Designing a nanobody against a ribonuclease P protein

A surface that mixes positive charge, nonpolar side chains and exposed backbone asks a binder to pair charges, bury hydrocarbon and satisfy hydrogen bonds all at once. The ribonuclease P protein component from the Parcubacteria group poses this problem where a basic helix lies beside a strand.

Target sequence: MPLHFSLRSTPMEATSFIISVSKKVSKKAVVRNTIKRRIRAILKEFKPSLKAAKYLLIVKPGAELVKGPELKSELGTLFKL

Starting nanobody: QVQLAETGGGLVQPGGARTLSCAASESNVKIIDMGWYRQAPGKPRELVAEISRNGSIKYGDSLKGRFTISRDNAANTVNLQMNNLAPEDTALYYCNAEISYGDSQVWYWGQGTQVTVSS

Modelled complex:
Amino acid sequence: MPLHFSLRSTPMEATSFIISVSKKVSKKAVVRNTIKRRIRAILKEFKPSLKAAKYLLIVKPGAELVKGPELKSELGTLFKL
Amino acid sequence: QVQLAETGGGLVQPGGARTLSCAASESNVKIIDMGWYRQAPGKPRELVAEISRNGSIKYGDSLKGRFTISRDNAANTVNLQMNNLAPEDTALYYCNAEISYGDSQVWYWGQGTQVTVSS
């Protein structure tokens, strides 16, 4: 079970993402944007496998420390890949 | 709403070449990445090549040296030059575009153009 993320989805014809990173995760915009960039990079690796949907990805506190293979593993579990 | 128009598919002999082209309709949108994916029968869709707005390129692992991607940002067009084609390159080739709408990122797919490599 991913500890740092939750996901809502609604089937759609085109895939879209909103990545929500609140100030509770970090008050620093640079940190929040870094988290978004890390997530987007991994989502691009999932692109050919993802079902078309509107995805809302909610980032929880502690995610600023999750990167590399650990991040990919958590996101893979979240998207059931 | 962005539409992607693919052209250039068809039947080609082994060893031959083809250029695929994809043009995106645009209405005040930032197209971040454009690229090509392919899906052969019974196989998962896979990355062929992707090029960012700033010119950064990524190729699929199995395509070394045979395919070249290029992009015209002013025309919102991406081209894929495919050389030395082989039967294993037979697939439906999809154009893909990643677009930013402020807080959201959206991926658009074309309908695909068939490339068939056969003698």

All structures and outcomes here are predicted by computation, and none has been checked by experiment. Residues are numbered sequentially along each chain, not by an antibody scheme.

At the start, the binder's CDR3 loop makes backbone hydrogen bonds from Gln105 to target Phe17 and from Trp107 to target Thr15. Binder Asp33 in CDR1 forms a salt bridge with target Lys44, and binder Glu50 in CDR2 pairs with target Lys44 and Lys47. Each design is made from, and compared with, the best sequence so far, called the parent sequence.

1. Should the binder carry Glu50Arg and Asp103Glu, its predicted affinity for the target rises. Position 50 gives up its salt bridges and instead rests against target Lys44, while binder Glu98 takes over the pairing with Lys44 and Lys47. Position 103 only grazes target Phe17 and Ile18 with either acid. The handover may explain why a charge reversal is tolerated, though it does not clearly explain a gain. Both replacements are carried forward.

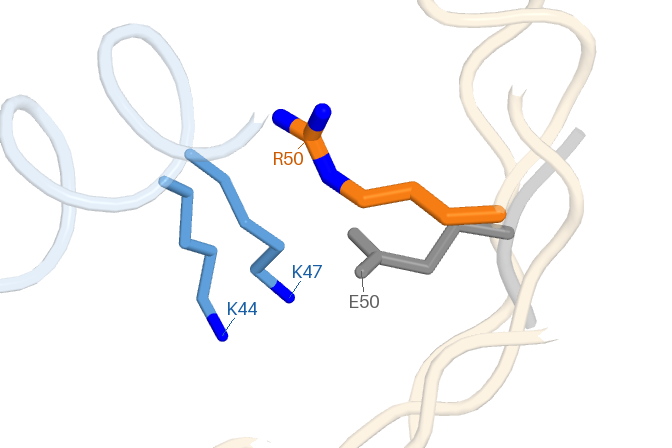
Glu50Arg beside target Lys44 and Lys47, with the old side chain gray, the new one orange and target residues blue. Here and below, any dashes link polar atoms that lie close in one sampled model; the text goes by what most predictions agree on, which may be fewer bonds.

2. As far as binding the target goes, Ser104Pro with Tyr108Gly is predicted to be strongly detrimental. In the parent sequence, Ser104 just brushes target Phe17 and Ile18 and Tyr108 has no stable contact, yet the variant cannot be placed reliably on the target. Backbone effects are a plausible cause, since proline restricts the loop's shape and glycine loosens it. Neither replacement is kept.

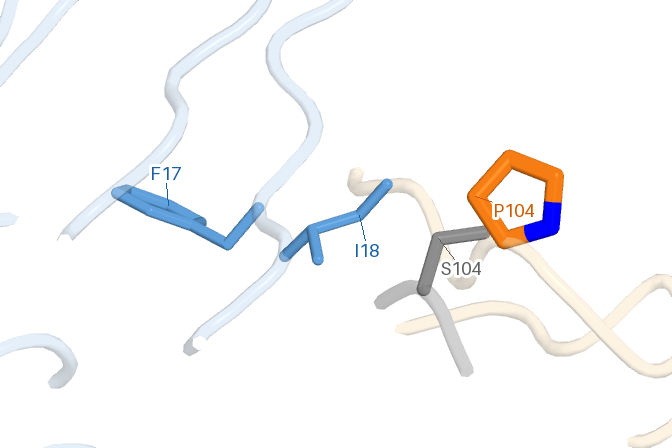
Ser104Pro near target Phe17 and Ile18, with the variant overlaid on the earlier design's pose.

3. If we introduce Glu98Asp and Ser104Ala, we expect tighter binding. The shorter acid at 98 keeps the salt bridge to target Lys47 and loses the one to Lys44. Binder Ala104, like the serine before it, hardly meets target Phe17 and Ile18. These contacts do not explain the improvement. This design becomes the parent sequence.

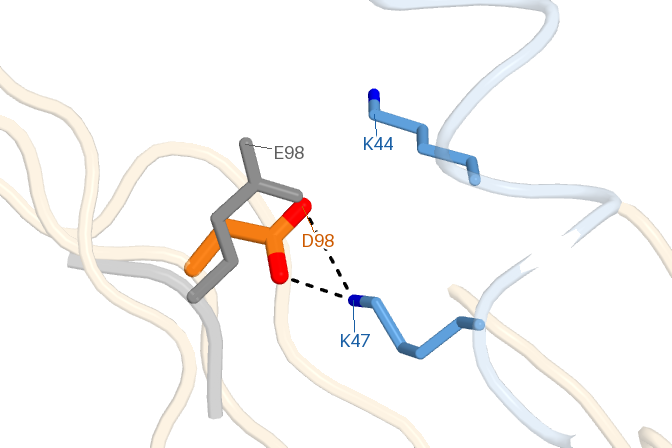
Glu98Asp with target Lys44 and Lys47.

4. Should the binder carry Ser100Ile and Trp107Phe, its computed affinity falls. Binder Trp107 lies against target Thr15, Phe17, Leu43, Lys47 and Leu50, and the smaller phenylalanine keeps the backbone hydrogen bond but no longer reaches Leu50. Position 100, previously without a lasting contact, now touches target Arg40, and binder Asp33 settles against target Lys44. These additions apparently fail to offset the smaller ring, and the parent sequence stands.

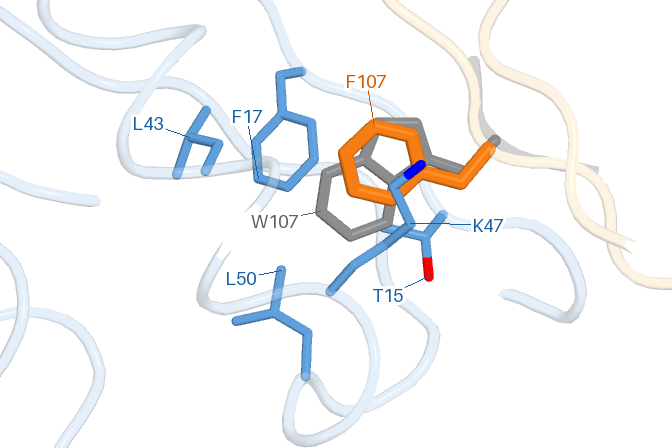
Trp107Phe among target Thr15, Phe17, Leu43, Lys47 and Leu50.

5. For modelled binding, Arg50Glu with Trp107Phe is detrimental. In the parent sequence, Arg50 sits near the like charge of target Lys47, and glutamate restores salt bridges to both Lys44 and Lys47. Binder Glu103 also pairs with target Lys36, and binder Trp109 meets target Pro48. Phe107, however, loses target Leu43 and Leu50, which suggests that extra ion pairs do not make up for lost nonpolar packing. Both replacements are dropped.

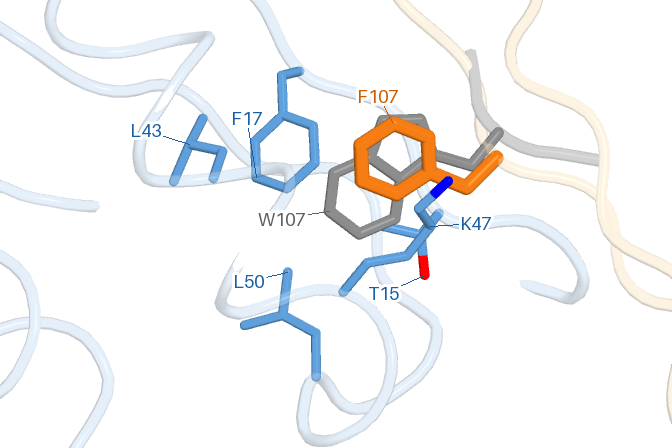
Trp107Phe with target Thr15, Phe17, Leu43, Lys47 and Leu50.

6. If we introduce Lys58Arg and Trp107Phe, the prediction is looser binding. Neither residue at CDR2 position 58 holds a contact with the target. Binder Phe107 keeps target Leu50 this time but loses Leu43, as though a single ring cannot span what the indole covers. With so conservative a partner replacement, position 107 is the likelier cause. The parent sequence is unchanged.

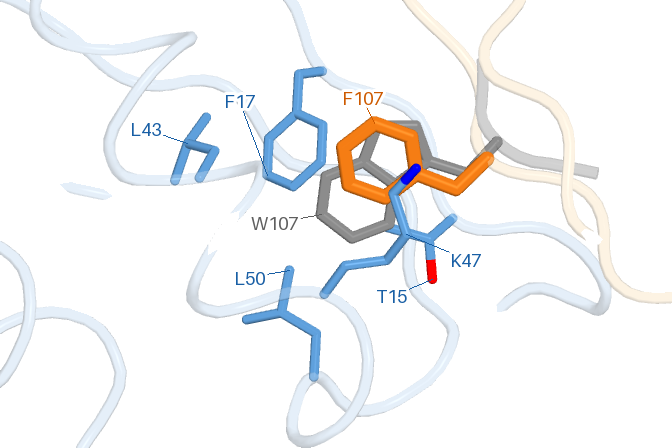
Target Thr15, Phe17, Leu43, Lys47 and Leu50 around Trp107Phe.

7. Should the binder carry Val106Ile and Trp107Phe, its affinity is expected to fall. Position 106 rests on target Ser16 either way, so the added carbon finds no new partner. Binder Phe107 misses target Leu43 and Leu50, and binder Asp98 loses its salt bridge to target Lys47. These losses seem to outweigh a new contact between binder Trp109 and target Pro48. The design is set aside.

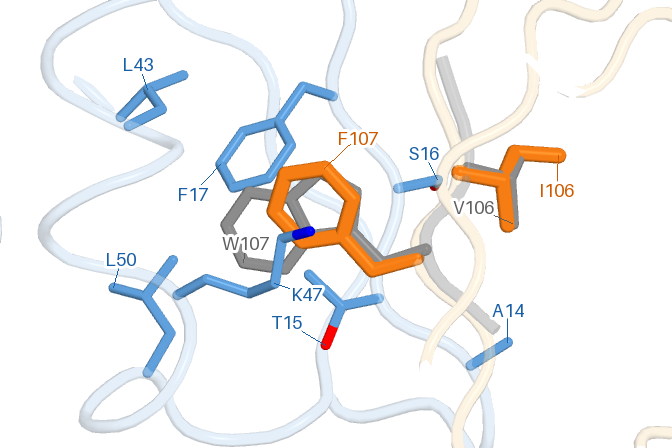
Trp107Phe and Val106Ile with target Ala14, Thr15, Ser16, Phe17, Leu43, Lys47 and Leu50.

8. As far as predicted binding goes, Asp98Pro with Ala104Leu is severely detrimental. In the parent sequence, Asp98 pairs with target Lys47 and Ala104 skims target Phe17 and Ile18, but the variant yields no trustworthy complex. Proline removes both a charge and a backbone NH, which could disturb CDR3, although the leucine's share cannot be separated. Neither is retained.

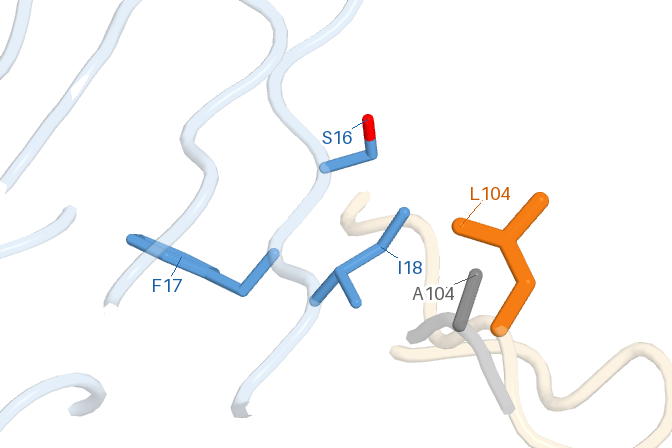
Ala104Leu beside target Ser16, Phe17 and Ile18.

9. If we introduce Gln105Tyr and Trp107Phe, we see looser binding in the model. Binder Tyr105 preserves the backbone bond to target Phe17 and the contact with Arg40, and adds packing against Phe17. Binder Phe107 again loses target Leu50. Phenylalanine has now fared worse with five different partners, which points to the loss of tryptophan as the shared cause, though it is not tested alone. The parent sequence stays.

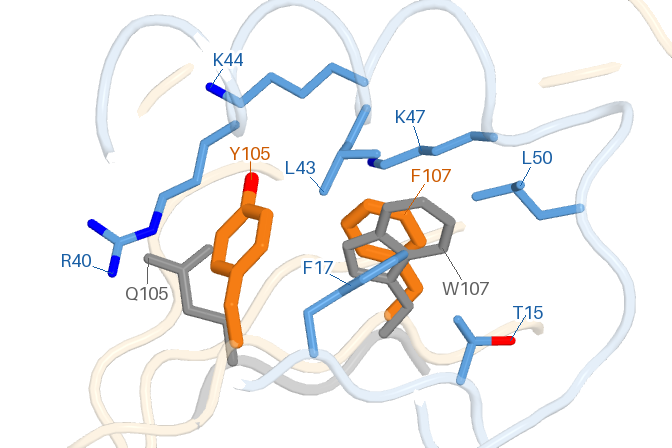
Trp107Phe and Gln105Tyr with target Thr15, Phe17, Arg40, Leu43, Lys44, Lys47 and Leu50.

10. Should the binder carry Asp33Ser and Val106Thr, its predicted affinity falls sharply. Serine at 33 forfeits the salt bridge to target Lys44 and finds no stable contact in its place. Binder Thr106 still lies against target Ser16 and adds a hydrogen bond to it. The missing charge is the more evident loss, although a hydroxyl at 106 may also be costly to take out of water. Both replacements are discarded.

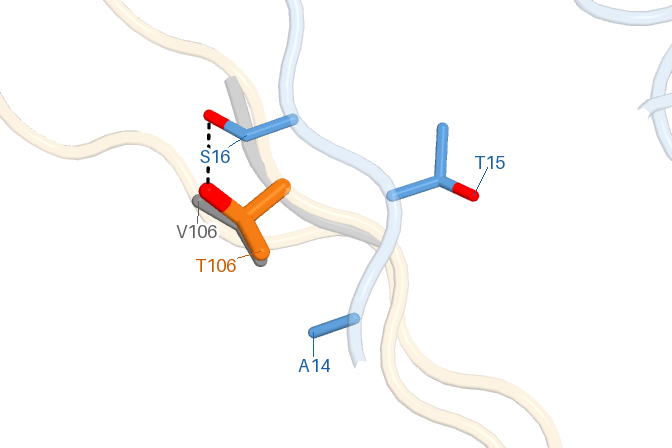
Val106Thr near target Ala14, Thr15 and Ser16.

11. For computed binding, Asp33Met with Asp98Glu is highly detrimental. Methionine touches target Lys44 but cannot form the aspartate's salt bridge. The longer acid at 98 loses its pairing with target Lys47 and only grazes the two lysines. Binder Ala104 gains packing against target Ile18, probably little compensation for two lost ion pairs on a basic helix. The parent sequence is retained.

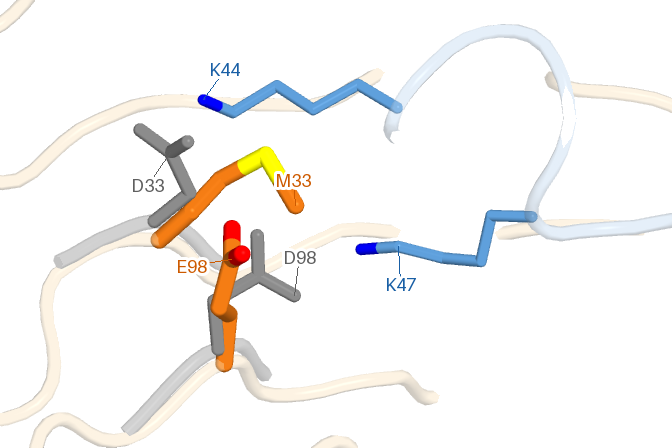
Asp98Glu and Asp33Met with target Lys44 and Lys47.

12. If we introduce Asn96Tyr and Asp98Glu, we expect much looser binding. Tyrosine still rests against target Lys47 but lacks the asparagine's hydrogen bond to it, and the acid at 98 switches from Lys47 to Lys44. Binder Arg45 also loses contact with target Pro48. Target Lys47 is thus deprived of two polar partners, a plausible reason for the drop. Neither replacement goes forward.

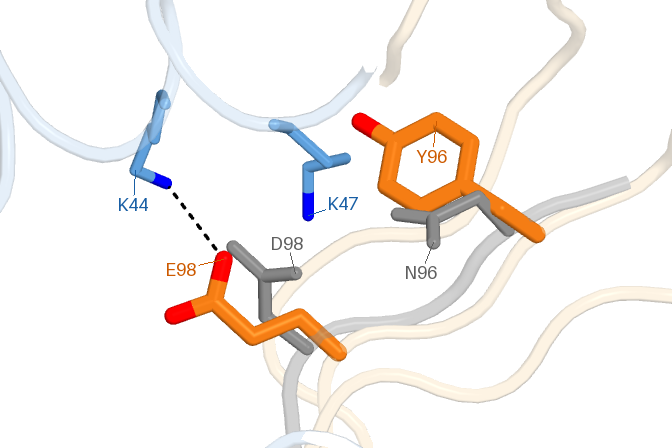
Asp98Glu and Asn96Tyr beside target Lys44 and Lys47.

13. Should the binder carry Ala104Ile and Gln105Trp, its modelled affinity rises. Isoleucine packs against target Ile18, which alanine scarcely reached. Tryptophan keeps the glutamine's backbone bond to target Phe17 and its contact with Arg40, while spreading over Phe17, Leu43 and Lys44. Binder Asp33 and Asp98 also gain packing against target Lys44 and Lys47, respectively. The pair probably helps by burying more nonpolar surface, including the hydrocarbon stems of the basic side chains. This design becomes the parent sequence.

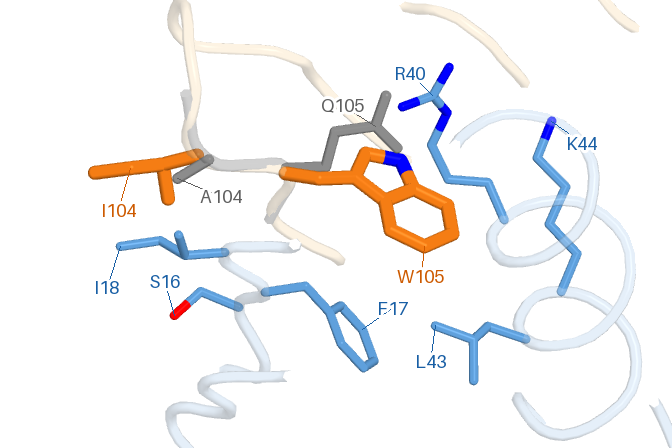
Gln105Trp and Ala104Ile with target Ser16, Phe17, Ile18, Arg40, Leu43 and Lys44.

14. As far as binding goes, Glu103Asn with Trp107His is computed to be strongly detrimental. In the parent sequence, Glu103 forms a salt bridge with target Lys36 and Trp107 reaches from target Thr15 to Leu50. The variant docks differently, with Asn103 at target Thr10 and His107 against target Leu7 and Arg8, hydrogen bonded to Leu7 and Ser9. Removing a charge and a large hydrophobic ring together seems to release the original site. The design is not kept.

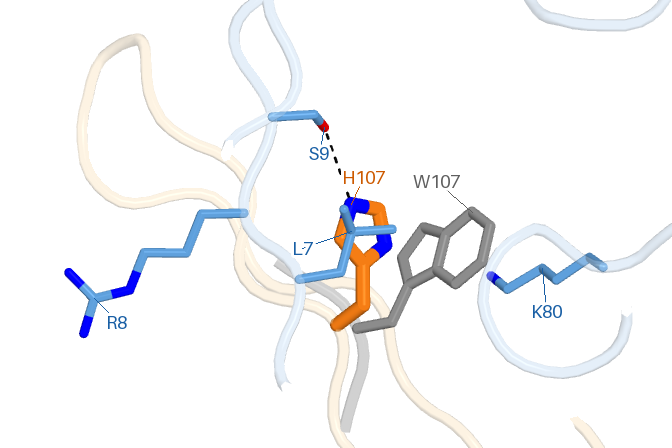
Trp107His near target Leu7, Arg8, Ser9 and Lys80, with the old binder overlaid on the new pose.

15. If we introduce Asp33Trp and Trp107Lys, the prediction is far looser binding. No dependable arrangement emerges, so we can reason only from the old contacts. Position 33 loses the acid that paired with target Lys44, and position 107 would bring a positive charge to a largely nonpolar patch beside target Lys47. Either could be damaging, and the parent sequence stands.

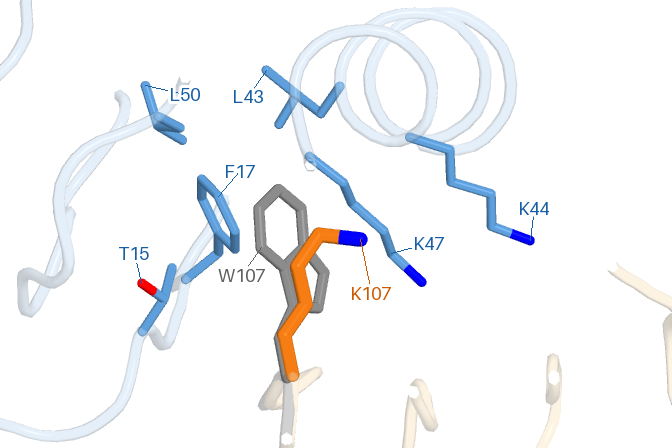
Trp107Lys among target Thr15, Phe17, Leu43, Lys44, Lys47 and Leu50, with the variant overlaid on the earlier design's pose.

16. Should the binder carry Asn96Glu and Trp107His, its expected affinity falls steeply. The binder's placement is again too uncertain to assign contacts. An acid at 96 could in principle pair with target Lys47, to which the asparagine hydrogen bonds, but any such benefit is insufficient here. Histidine, smaller and more polar than tryptophan, probably covers target Phe17, Leu43 and Leu50 poorly. Both replacements are dropped.

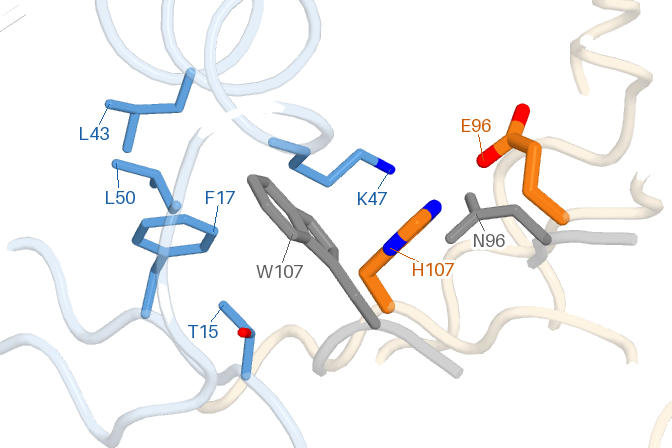
Trp107His and Asn96Glu with target Thr15, Phe17, Leu43, Lys47 and Leu50.

17. For predicted binding, Glu103Lys with Trp105Tyr is detrimental. Reversing the charge at 103 removes the salt bridge to target Lys36 and leaves only glancing contact with Phe17 and Ile18. Binder Tyr105 holds the backbone bond but packs only against target Arg40. Binder Asp33, Arg45 and Asp98 also lose packing against target Lys44, Pro48 and Lys47, respectively. Charge and ring size may both contribute, and the parent sequence is unchanged.

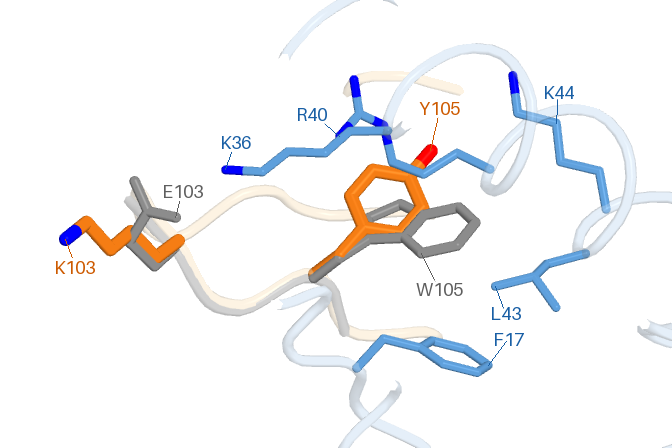
Trp105Tyr and Glu103Lys with target Phe17, Lys36, Arg40, Leu43 and Lys44.

18. If we introduce Ile104Ala and Trp105Arg, we expect looser binding. Alanine all but loses target Ile18. Arginine keeps the backbone bond, but its side chain lies only against target Arg40, a like charge. Binder Asp98 loses its salt bridge and packing with target Lys47, which now pairs with binder Asp33, while binder Arg50 replaces Asp33 in packing against target Lys44. Reduced burial and repulsion are likely causes. Neither replacement is adopted.

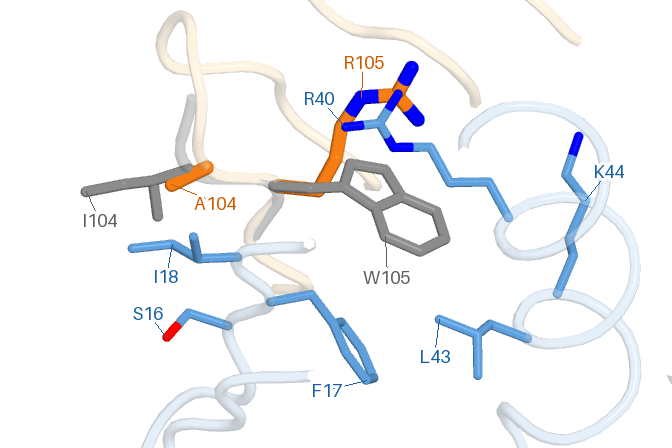
Trp105Arg and Ile104Ala with target Ser16, Phe17, Ile18, Arg40, Leu43 and Lys44.

The best sequence overall is design 13, which differs from the start by Glu50Arg, Glu98Asp, Asp103Glu, Ser104Ile and Gln105Trp. It is predicted to bind far better than the starting nanobody, and its interface is modelled with confidence.

Final sequence: QVQLAETGGGLVQPGGARTLSCAASESNVKIIDMGWYRQAPGKPRELVARISRNGSIKYGDSLKGRFTISRDNAANTVNLQMNNLAPEDTALYYCNADISYGEIWVWYWGQGTQVTVSS

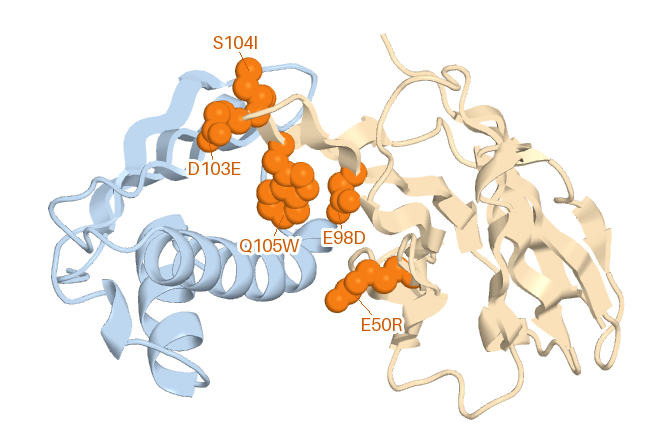
The whole final complex, with the target pale blue, the binder pale orange and the side chains that differ from the start as orange spheres.

The predictions favor a binder whose CDR3 backbone bonds to target Phe17 and Thr15 and carries tryptophan at both 105 and 107. Together these rings cover target Phe17, Leu43, Leu50 and the neighboring basic side chains. Binder Ile104 and Val106 extend the packing to target Ile18 and Ser16, while framework residues Tyr37, Arg45 and Trp109 gather around target Lys47 and Pro48.

Around this core, the predictions favor well-placed polar partners for the target's lysines: binder Asp33 for Lys44, Asp98 and Asn96 for Lys47, and Glu103 for Lys36. An acid at binder position 50 appears dispensable. Because the replacements come in pairs, each preference is an inference, but the results argue against smaller or positively charged residues in place of either tryptophan, removal of those polar partners, and proline or glycine at the CDR3 positions where they were tried.